Q: A tyrosine sits on a helix of the target, among both greasy and charged side chains. What protein is this, and what faces it?

A: The target is a polymerase nucleotidyl transferase domain-containing protein from the Parcubacteria group, and it faces a helical minibinder of 73 residues. All structures and binding effects here come from prediction, not measurement.

Q: These are the starting sequences.

Target: MIKYTKKFPKHVALSLKEREGLNYFAARLKGDLDNSLIEVKLYGSRARGDARPNSDIDVLVVLKKDSERKKMAVYDRSVETLRKYGVLLSEHIMNEKQYLYEKKLPSLFLQFVEREGISLL

Binder: NSEKKRELIEKLMEEMRELIIEVAEAATDDDAWDDLKEIKRLMKQAKEKGDVGGARRVLRQLLRLLAKAIADN

Here is the predicted structure of the unmutated complex.
Amino acid sequence: MIKYTKKFPKHVALSLKEREGLNYFAARLKGDLDNSLIEVKLYGSRARGDARPNSDIDVLVVLKKDSERKKMAVYDRSVETLRKYGVLLSEHIMNEKQYLYEKKLPSLFLQFVEREGISLL
Amino acid sequence: NSEKKRELIEKLMEEMRELIIEVAEAATDDDAWDDLKEIKRLMKQAKEKGDVGGARRVLRQLLRLLAKAIADN
Repeated sequence: MIKYTKKFPKHVALSLKEREGLNYFAARLKGDLDNSLIEVKLYGSRARGDARPNSDIDVLVVLKKDSERKKMAVYDRSVETLRKYGVLLSEHIMNEKQYLYEKKLPSLFLQFVEREGISLL
Repeated sequence: NSEKKRELIEKLMEEMRELIIEVAEAATDDDAWDDLKEIKRLMKQAKEKGDVGGARRVLRQLLRLLAKAIADN
């Protein structure tokens, strides 16, 4: 059974409302996409703990396939999270093939995401 | 050059995010929220393509949505 309430490490730069919004987003997206949802990961300055006020809340969403319908599902839940929690997410969507391919490269972005990121699944 | 284009796109994305918050604060109906879903799609598309013209069009759409949302209040 997947828990829908993620406890974040103490160092993350997130308010209570922001933590609740992220958990809501991940849980609703898992419900929509189930096995098509490979990963939801907080990254960037919020995950590192060095975020300035009003810094973006960066979230990586990895989909098995990133069809338009599935991407719209991500945007739907992102906007719903904004509506319900007042939390604006900055989502980045990758398909699984792209994600696995780019992990083989000396890509600084995915190295930081894997090192610093916090999975919400 | 492509670095200056990337920097301009990031600035436009930041401005769009600020406007999205303002639209969300002014929104009074489901149409505003449906429009924001499409805005997010178009933002990401413009960013992925490095499309400055597309990004500016999305910014103008957001300004119109904000004006409509304020007028509906």

How do they meet?

A: The binder's first helix lies against target Asp56, Leu82 and Leu88. Its second follows the target helix from Met72 past that tyrosine, Tyr75, to Arg83, and also reaches Glu91 on a strand. Each trial is compared with the baseline, the best design so far.

Q: Binder Arg41 rests against target Met72 and Tyr75. Does R41D raise, lower or preserve predicted binding?

A: It lowers it. Asp41 makes no lasting contact, the binder shifts, and the salt bridge from binder Asp30 to target Arg83 goes. A short, charged side chain probably cannot cover this greasy patch as arginine's long stem does.

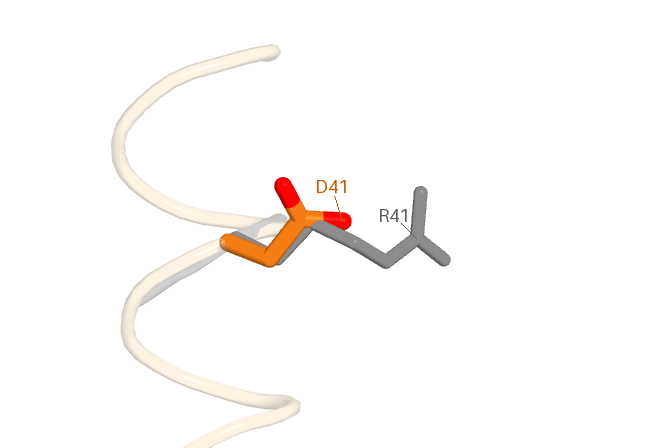
R41D with the old binder laid onto the new pose, old side chain gray and new one orange; target residues, blue in close-ups, are too distant to appear. Throughout, dashed lines are the polar contacts of just the one model drawn; only those that persist from model to model count as bonds in the text.

Q: Binder Lys37 touches target Val79 and forms a salt bridge with Asp76. Does K37Y sacrifice binding strength?

A: Yes, a great deal in the prediction. No reliable binding arrangement emerges. Tyrosine removes the positive charge and may be too bulky here.

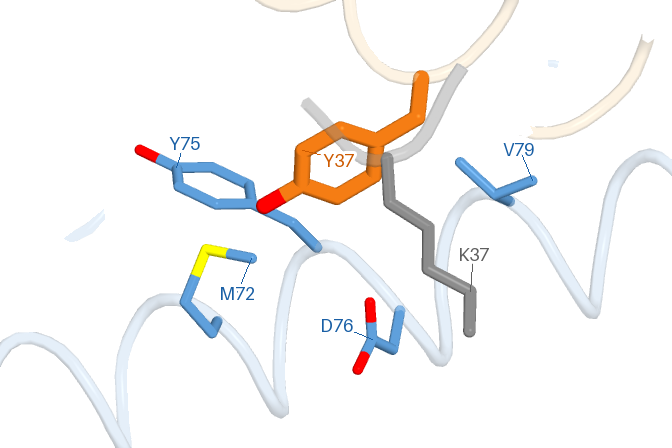
K37Y with target Met72, Tyr75, Asp76 and Val79.

Q: Binder Ala24 sits against target Leu82. Does A24Y reduce the binder's hold?

A: Yes, the modelled hold is greatly reduced. Tyr24 reaches target Leu82, Arg83 and Gly86, but binder Lys40 loses its hydrogen bond to target Ser78. The large ring may disturb the fit farther along the interface.

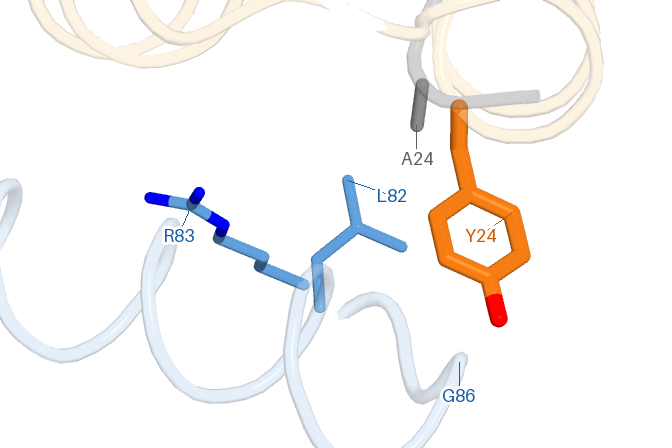
A24Y with target Leu82, Arg83 and Gly86.

Q: Binder Ile21 touches target Leu88, in a loop. What does I21K do to binding?

A: It roughly preserves predicted binding, so the baseline stays. Lys21 still meets Leu88, presumably through the hydrocarbon part of its side chain.

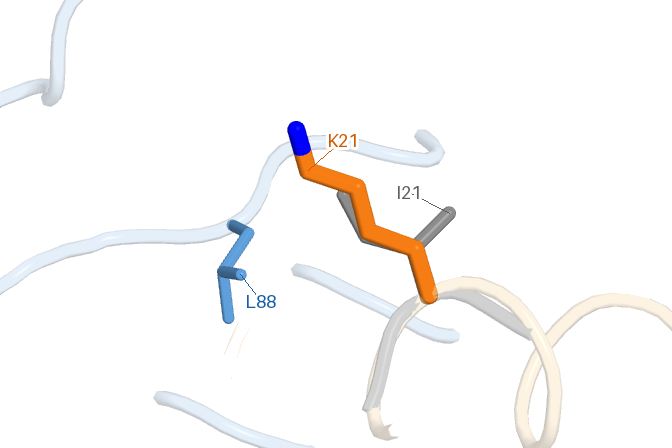
I21K with target Leu88.

Q: Binder Arg17 contacts target Leu88 and pairs with the charge of Asp56. Does R17V cost strength?

A: Yes, predicted strength falls sharply. Val17 keeps only Leu88, and binder Lys40 slips from target Tyr75. Valine seems too short to span this loop region.

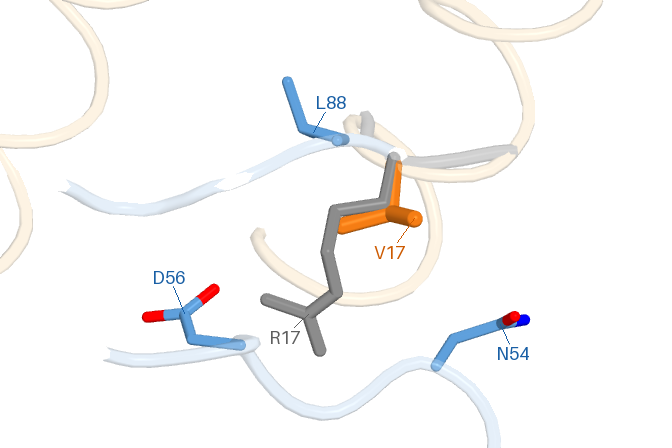
R17V near target Asn54, Asp56 and Leu88, with the old binder laid onto the new pose.

Q: R17K+I20P changes that arginine along with binder Ile20, which also touches target Leu88. Does the hold weaken?

A: Yes, drastically in the model, which finds no dependable placement. Proline tends to break helices and is the natural suspect, but neither substitution is tested alone.

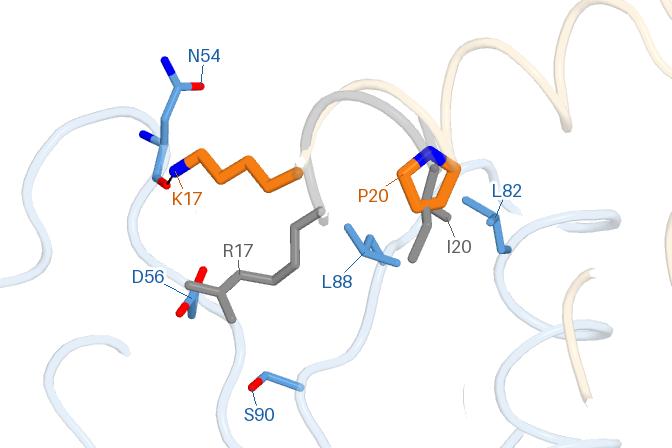
R17K+I20P with target Asn54, Asp56, Leu82, Leu88 and Ser90.

Q: K37N replaces the binder lysine beside target Asp76 and Val79. Is binding raised, lowered or preserved?

A: Predicted binding is much lower. Asn37 hydrogen-bonds to Asp76 and touches Val79, but the binder moves and its Asp30 separates from target Arg83. A small neutral amide appears to be a poor stand-in for lysine.

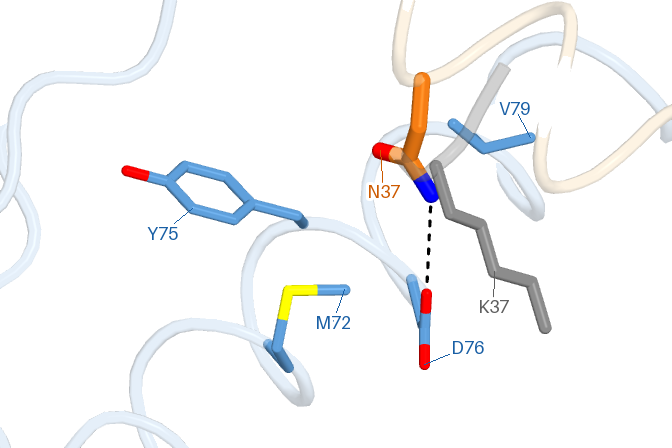
K37N with target Met72, Tyr75, Asp76 and Val79.

Q: D30S+R41H alters the binder's partner for target Arg83 and its cover for Met72 and Tyr75. Is strength sacrificed?

A: Yes, computed strength drops. Neither new residue keeps a stable contact, and the binder shifts. Both ends of this stretch of helix let go, so either substitution could be responsible.

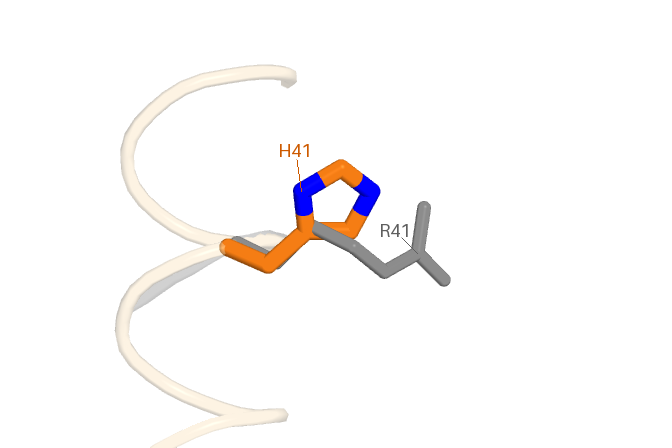
R41H with the old binder laid onto the new pose and no target residue near enough to draw.

Q: Binder Leu36 touches target Val79. Binder Lys40 lies against Tyr75 and Val79, hydrogen-bonds to Ser78 and the Leu89 backbone, and forms a salt bridge with Glu91. Does L36H+K40L loosen the hold?

A: Yes, the expected hold is far weaker, with no trustworthy complex. Leucine cannot make lysine's polar bonds, though putting histidine against a valine may also hurt.

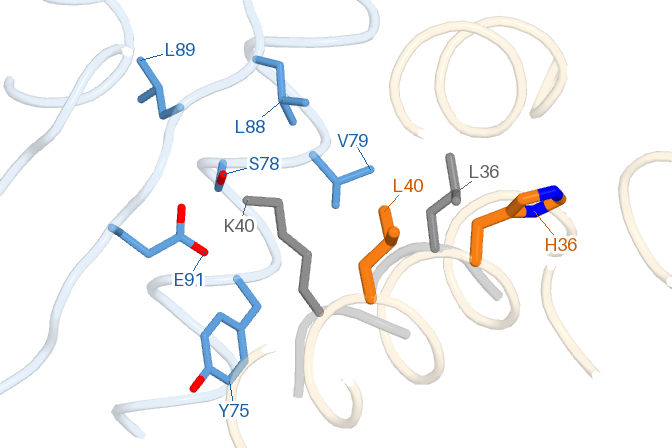
L36H+K40L laid onto the baseline pose, with target Tyr75, Ser78, Val79, Leu88, Leu89 and Glu91.

Q: Binder Leu36 and Lys37 share target Val79, and the lysine pairs with Asp76. Which way does L36M+K37H move binding?

A: Down, in the prediction. Met36 touches target Val79 and Leu82, while His37 meets Tyr75 and Val79 and hydrogen-bonds to Asp76. Binder Lys40 loses some contact with target Tyr75 and Ser78, so local gains may come at a neighbour's expense.

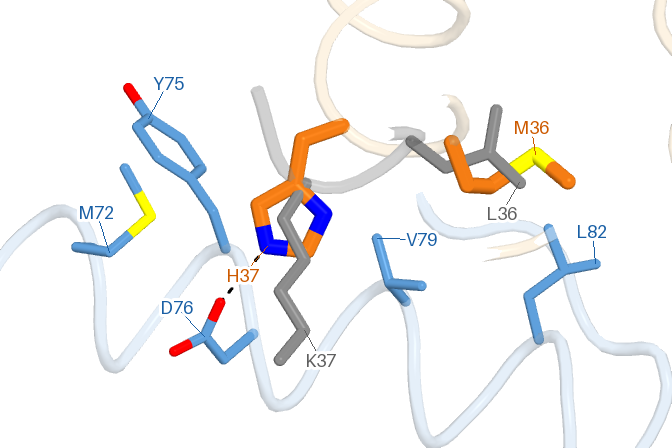
L36M+K37H with target Met72, Tyr75, Asp76, Val79 and Leu82.

Q: R41S replaces the binder arginine over target Met72 and Tyr75. Does it give up strength?

A: Yes, modelled strength declines. Ser41 has no consistent partner, and the binder shifts, again breaking the salt bridge to target Arg83. Like aspartate, serine is probably too small and polar for the patch.

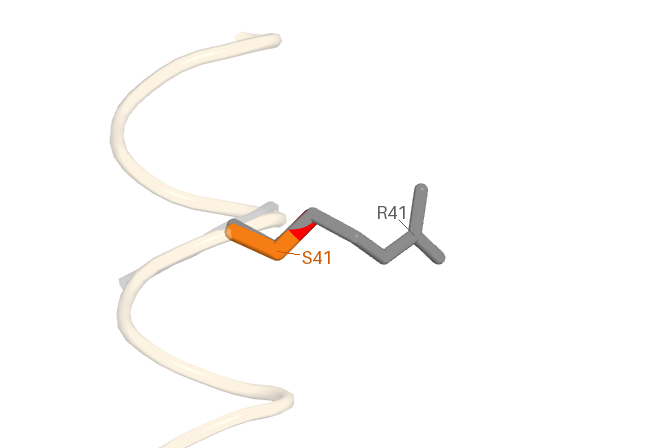
R41S with the old binder laid onto the new pose and no target residue within drawing distance.

Q: Binder Asp30 pairs with target Arg83. Does D30S alone reduce the hold?

A: Yes, the predicted hold is severely reduced. Ser30 makes no persistent contact, and binder Lys37 trades target Val79 for Met72. The lost charge pair is the likely cause, although the contacts do not explain why D30S+R41H suffers less.

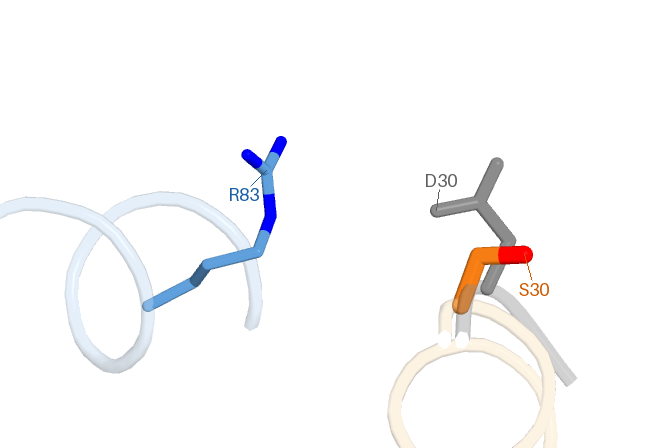
D30S with target Arg83.

Q: Binder Lys40 bonds to target Ser78, the Leu89 backbone and Glu91. Does K40E raise, lower or preserve binding?

A: It lowers predicted binding steeply, leaving no credible arrangement. Glutamate would repel Glu91 and cannot donate hydrogen bonds as lysine does.

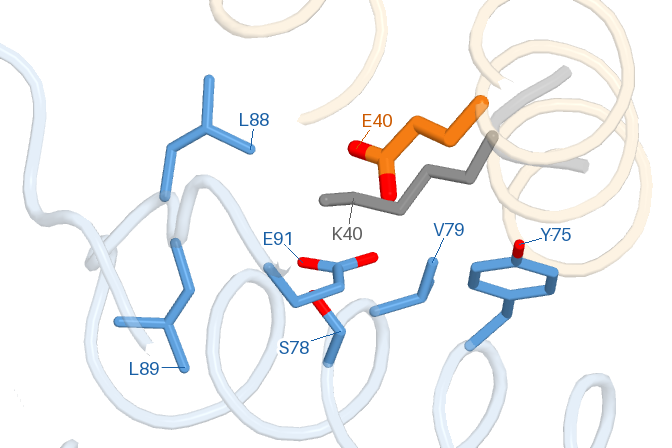
K40E laid onto the baseline pose, with target Tyr75, Ser78, Val79, Leu88, Leu89 and Glu91.

Q: R17F swaps the binder arginine that meets target Asp56 and Leu88. Does it sacrifice strength?

A: No, computed strength is about the same, and the baseline is kept. Phe17 lies against target Leu88 and Ser90. The Asp56 salt bridge thus seems replaceable if the side chain offers enough surface, which valine does not.

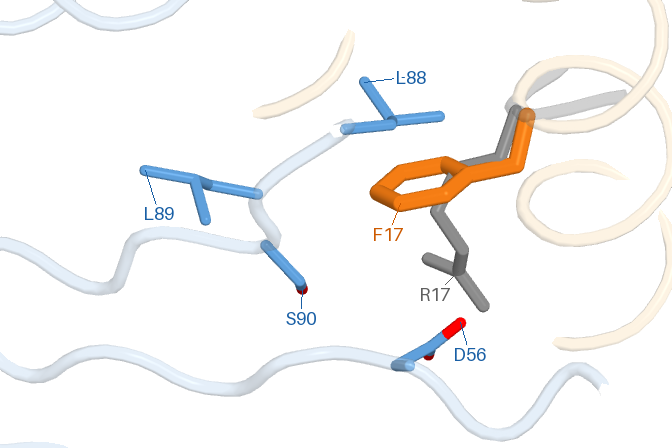
R17F with target Asp56, Leu88, Leu89 and Ser90.

Q: K37H by itself changes the binder lysine at target Asp76 and Val79. Does the hold suffer?

A: No, the modelled hold is essentially unaffected, and the baseline stands. His37 hydrogen-bonds to Asp76 and touches Val79 and Tyr75, a ring contact that asparagine lacks. The binder shifts and its Asp30 leaves target Arg83, but the backbone of binder Ala27 bonds to that arginine, perhaps compensating. This also points to Met36, alone or in combination, as the liability in L36M+K37H.

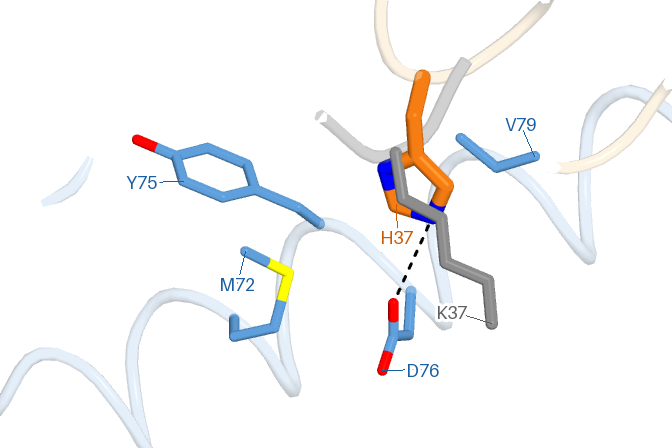
K37H with target Met72, Tyr75, Asp76 and Val79.

Q: R41I is another substitution for the binder arginine on target Met72 and Tyr75. What happens to binding?

A: Predicted binding rises, and this design becomes the baseline. Ile41 keeps both contacts and binder Lys37 gains Tyr75, although Leu36 and Lys40 give up some of theirs. Methionine and a tyrosine ring plausibly prefer a compact hydrophobic partner, which would explain why aspartate and serine fare poorly.

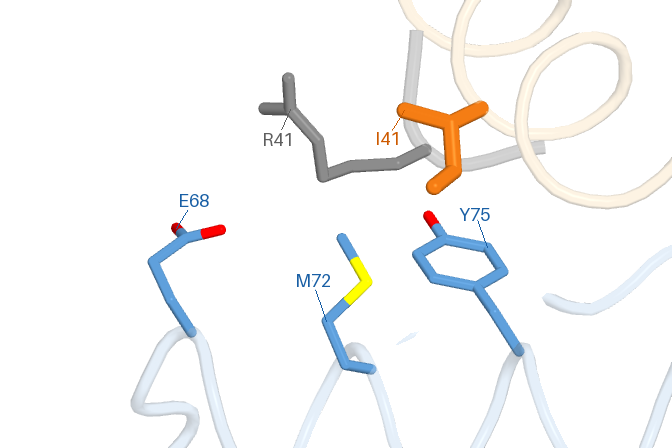
R41I with target Glu68, Met72 and Tyr75.

Q: On this baseline, binder Asp30 pairs with target Arg83, and Ile41 covers Met72 and Tyr75. Does D30H+I41W cost strength?

A: Yes, expected strength falls a long way. Neither new residue stays in contact with the target. Histidine removes the negative charge and tryptophan may be too large, but their effects cannot be separated.

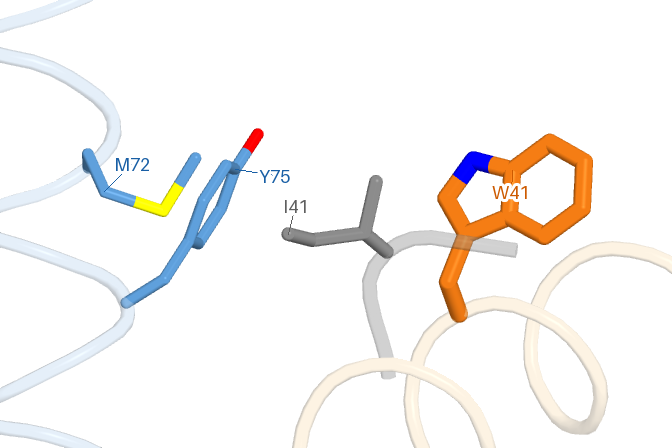
I41W with target Met72 and Tyr75.

Q: Binder Ile21 touches target Leu88, and binder Trp33 lies across Val79, Leu82 and Arg83. Does I21L+W33F reduce the hold?

A: No, the predicted hold becomes firmer, and both substitutions join the baseline. Leu21 keeps Leu88, Phe33 keeps Val79 and Arg83, and the backbone of binder Thr28 gains a hydrogen bond to Arg83. The smaller ring may let that binder loop settle closer, but neither substitution can be credited alone.

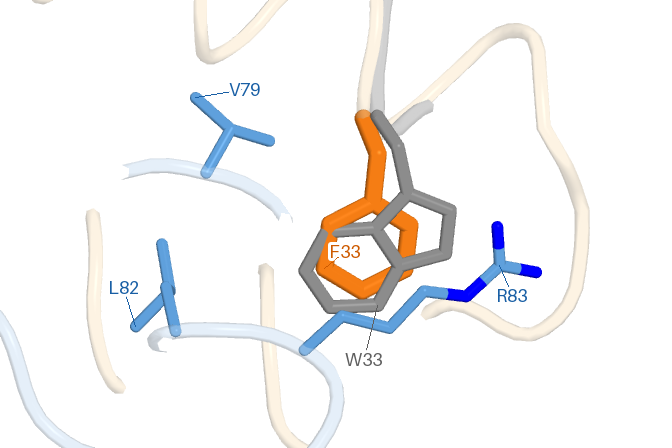
W33F with target Val79, Leu82 and Arg83.

Q: Which design is best overall?

A: The one carrying I21L+W33F+R41I, which is predicted to bind better than the start and has a confidently modelled interface.

Its sequence: NSEKKRELIEKLMEEMRELILEVAEAATDDDAFDDLKEIKILMKQAKEKGDVGGARRVLRQLLRLLAKAIADN

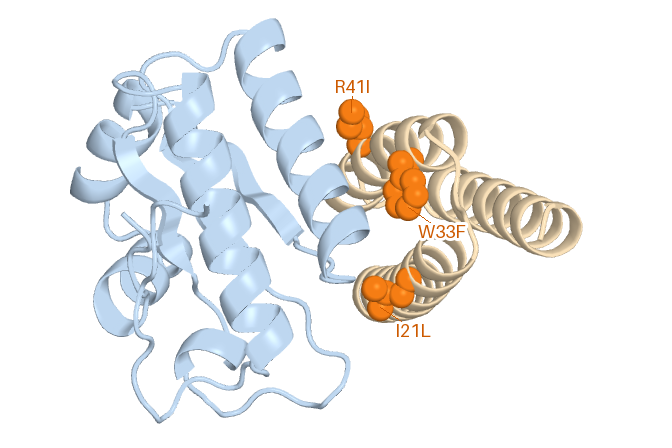
The final complex, target pale blue and binder pale orange, with side chains that differ from the start as orange spheres.

Q: What does this target want from a binder?

A: The predictions favor hydrophobic cover framed by matched charges. Binder Lys40 supplies a positive, hydrogen-bonding tip for target Ser78, the Leu89 backbone and Glu91. Binder Asp30 offers a negative charge to target Arg83, and binder position 37 suits lysine or histidine beside target Asp76.

Target Met72 and Tyr75 favor isoleucine at binder position 41. An aromatic ring at 33 covers target Val79 and Arg83, while a small residue at 24 fits against Leu82. Around target Leu88, the best design uses Ile20 and Leu21, though position 21 tolerates lysine, and position 17 suits a large side chain such as arginine or phenylalanine.

The predictions argue against short polar residues at binder position 41, an acid at 40, tyrosine or asparagine at 37, serine at 30, tyrosine at 24 and valine at 17. Proline in the first helix and methionine at 36 are also suspect, though both appear only in paired substitutions.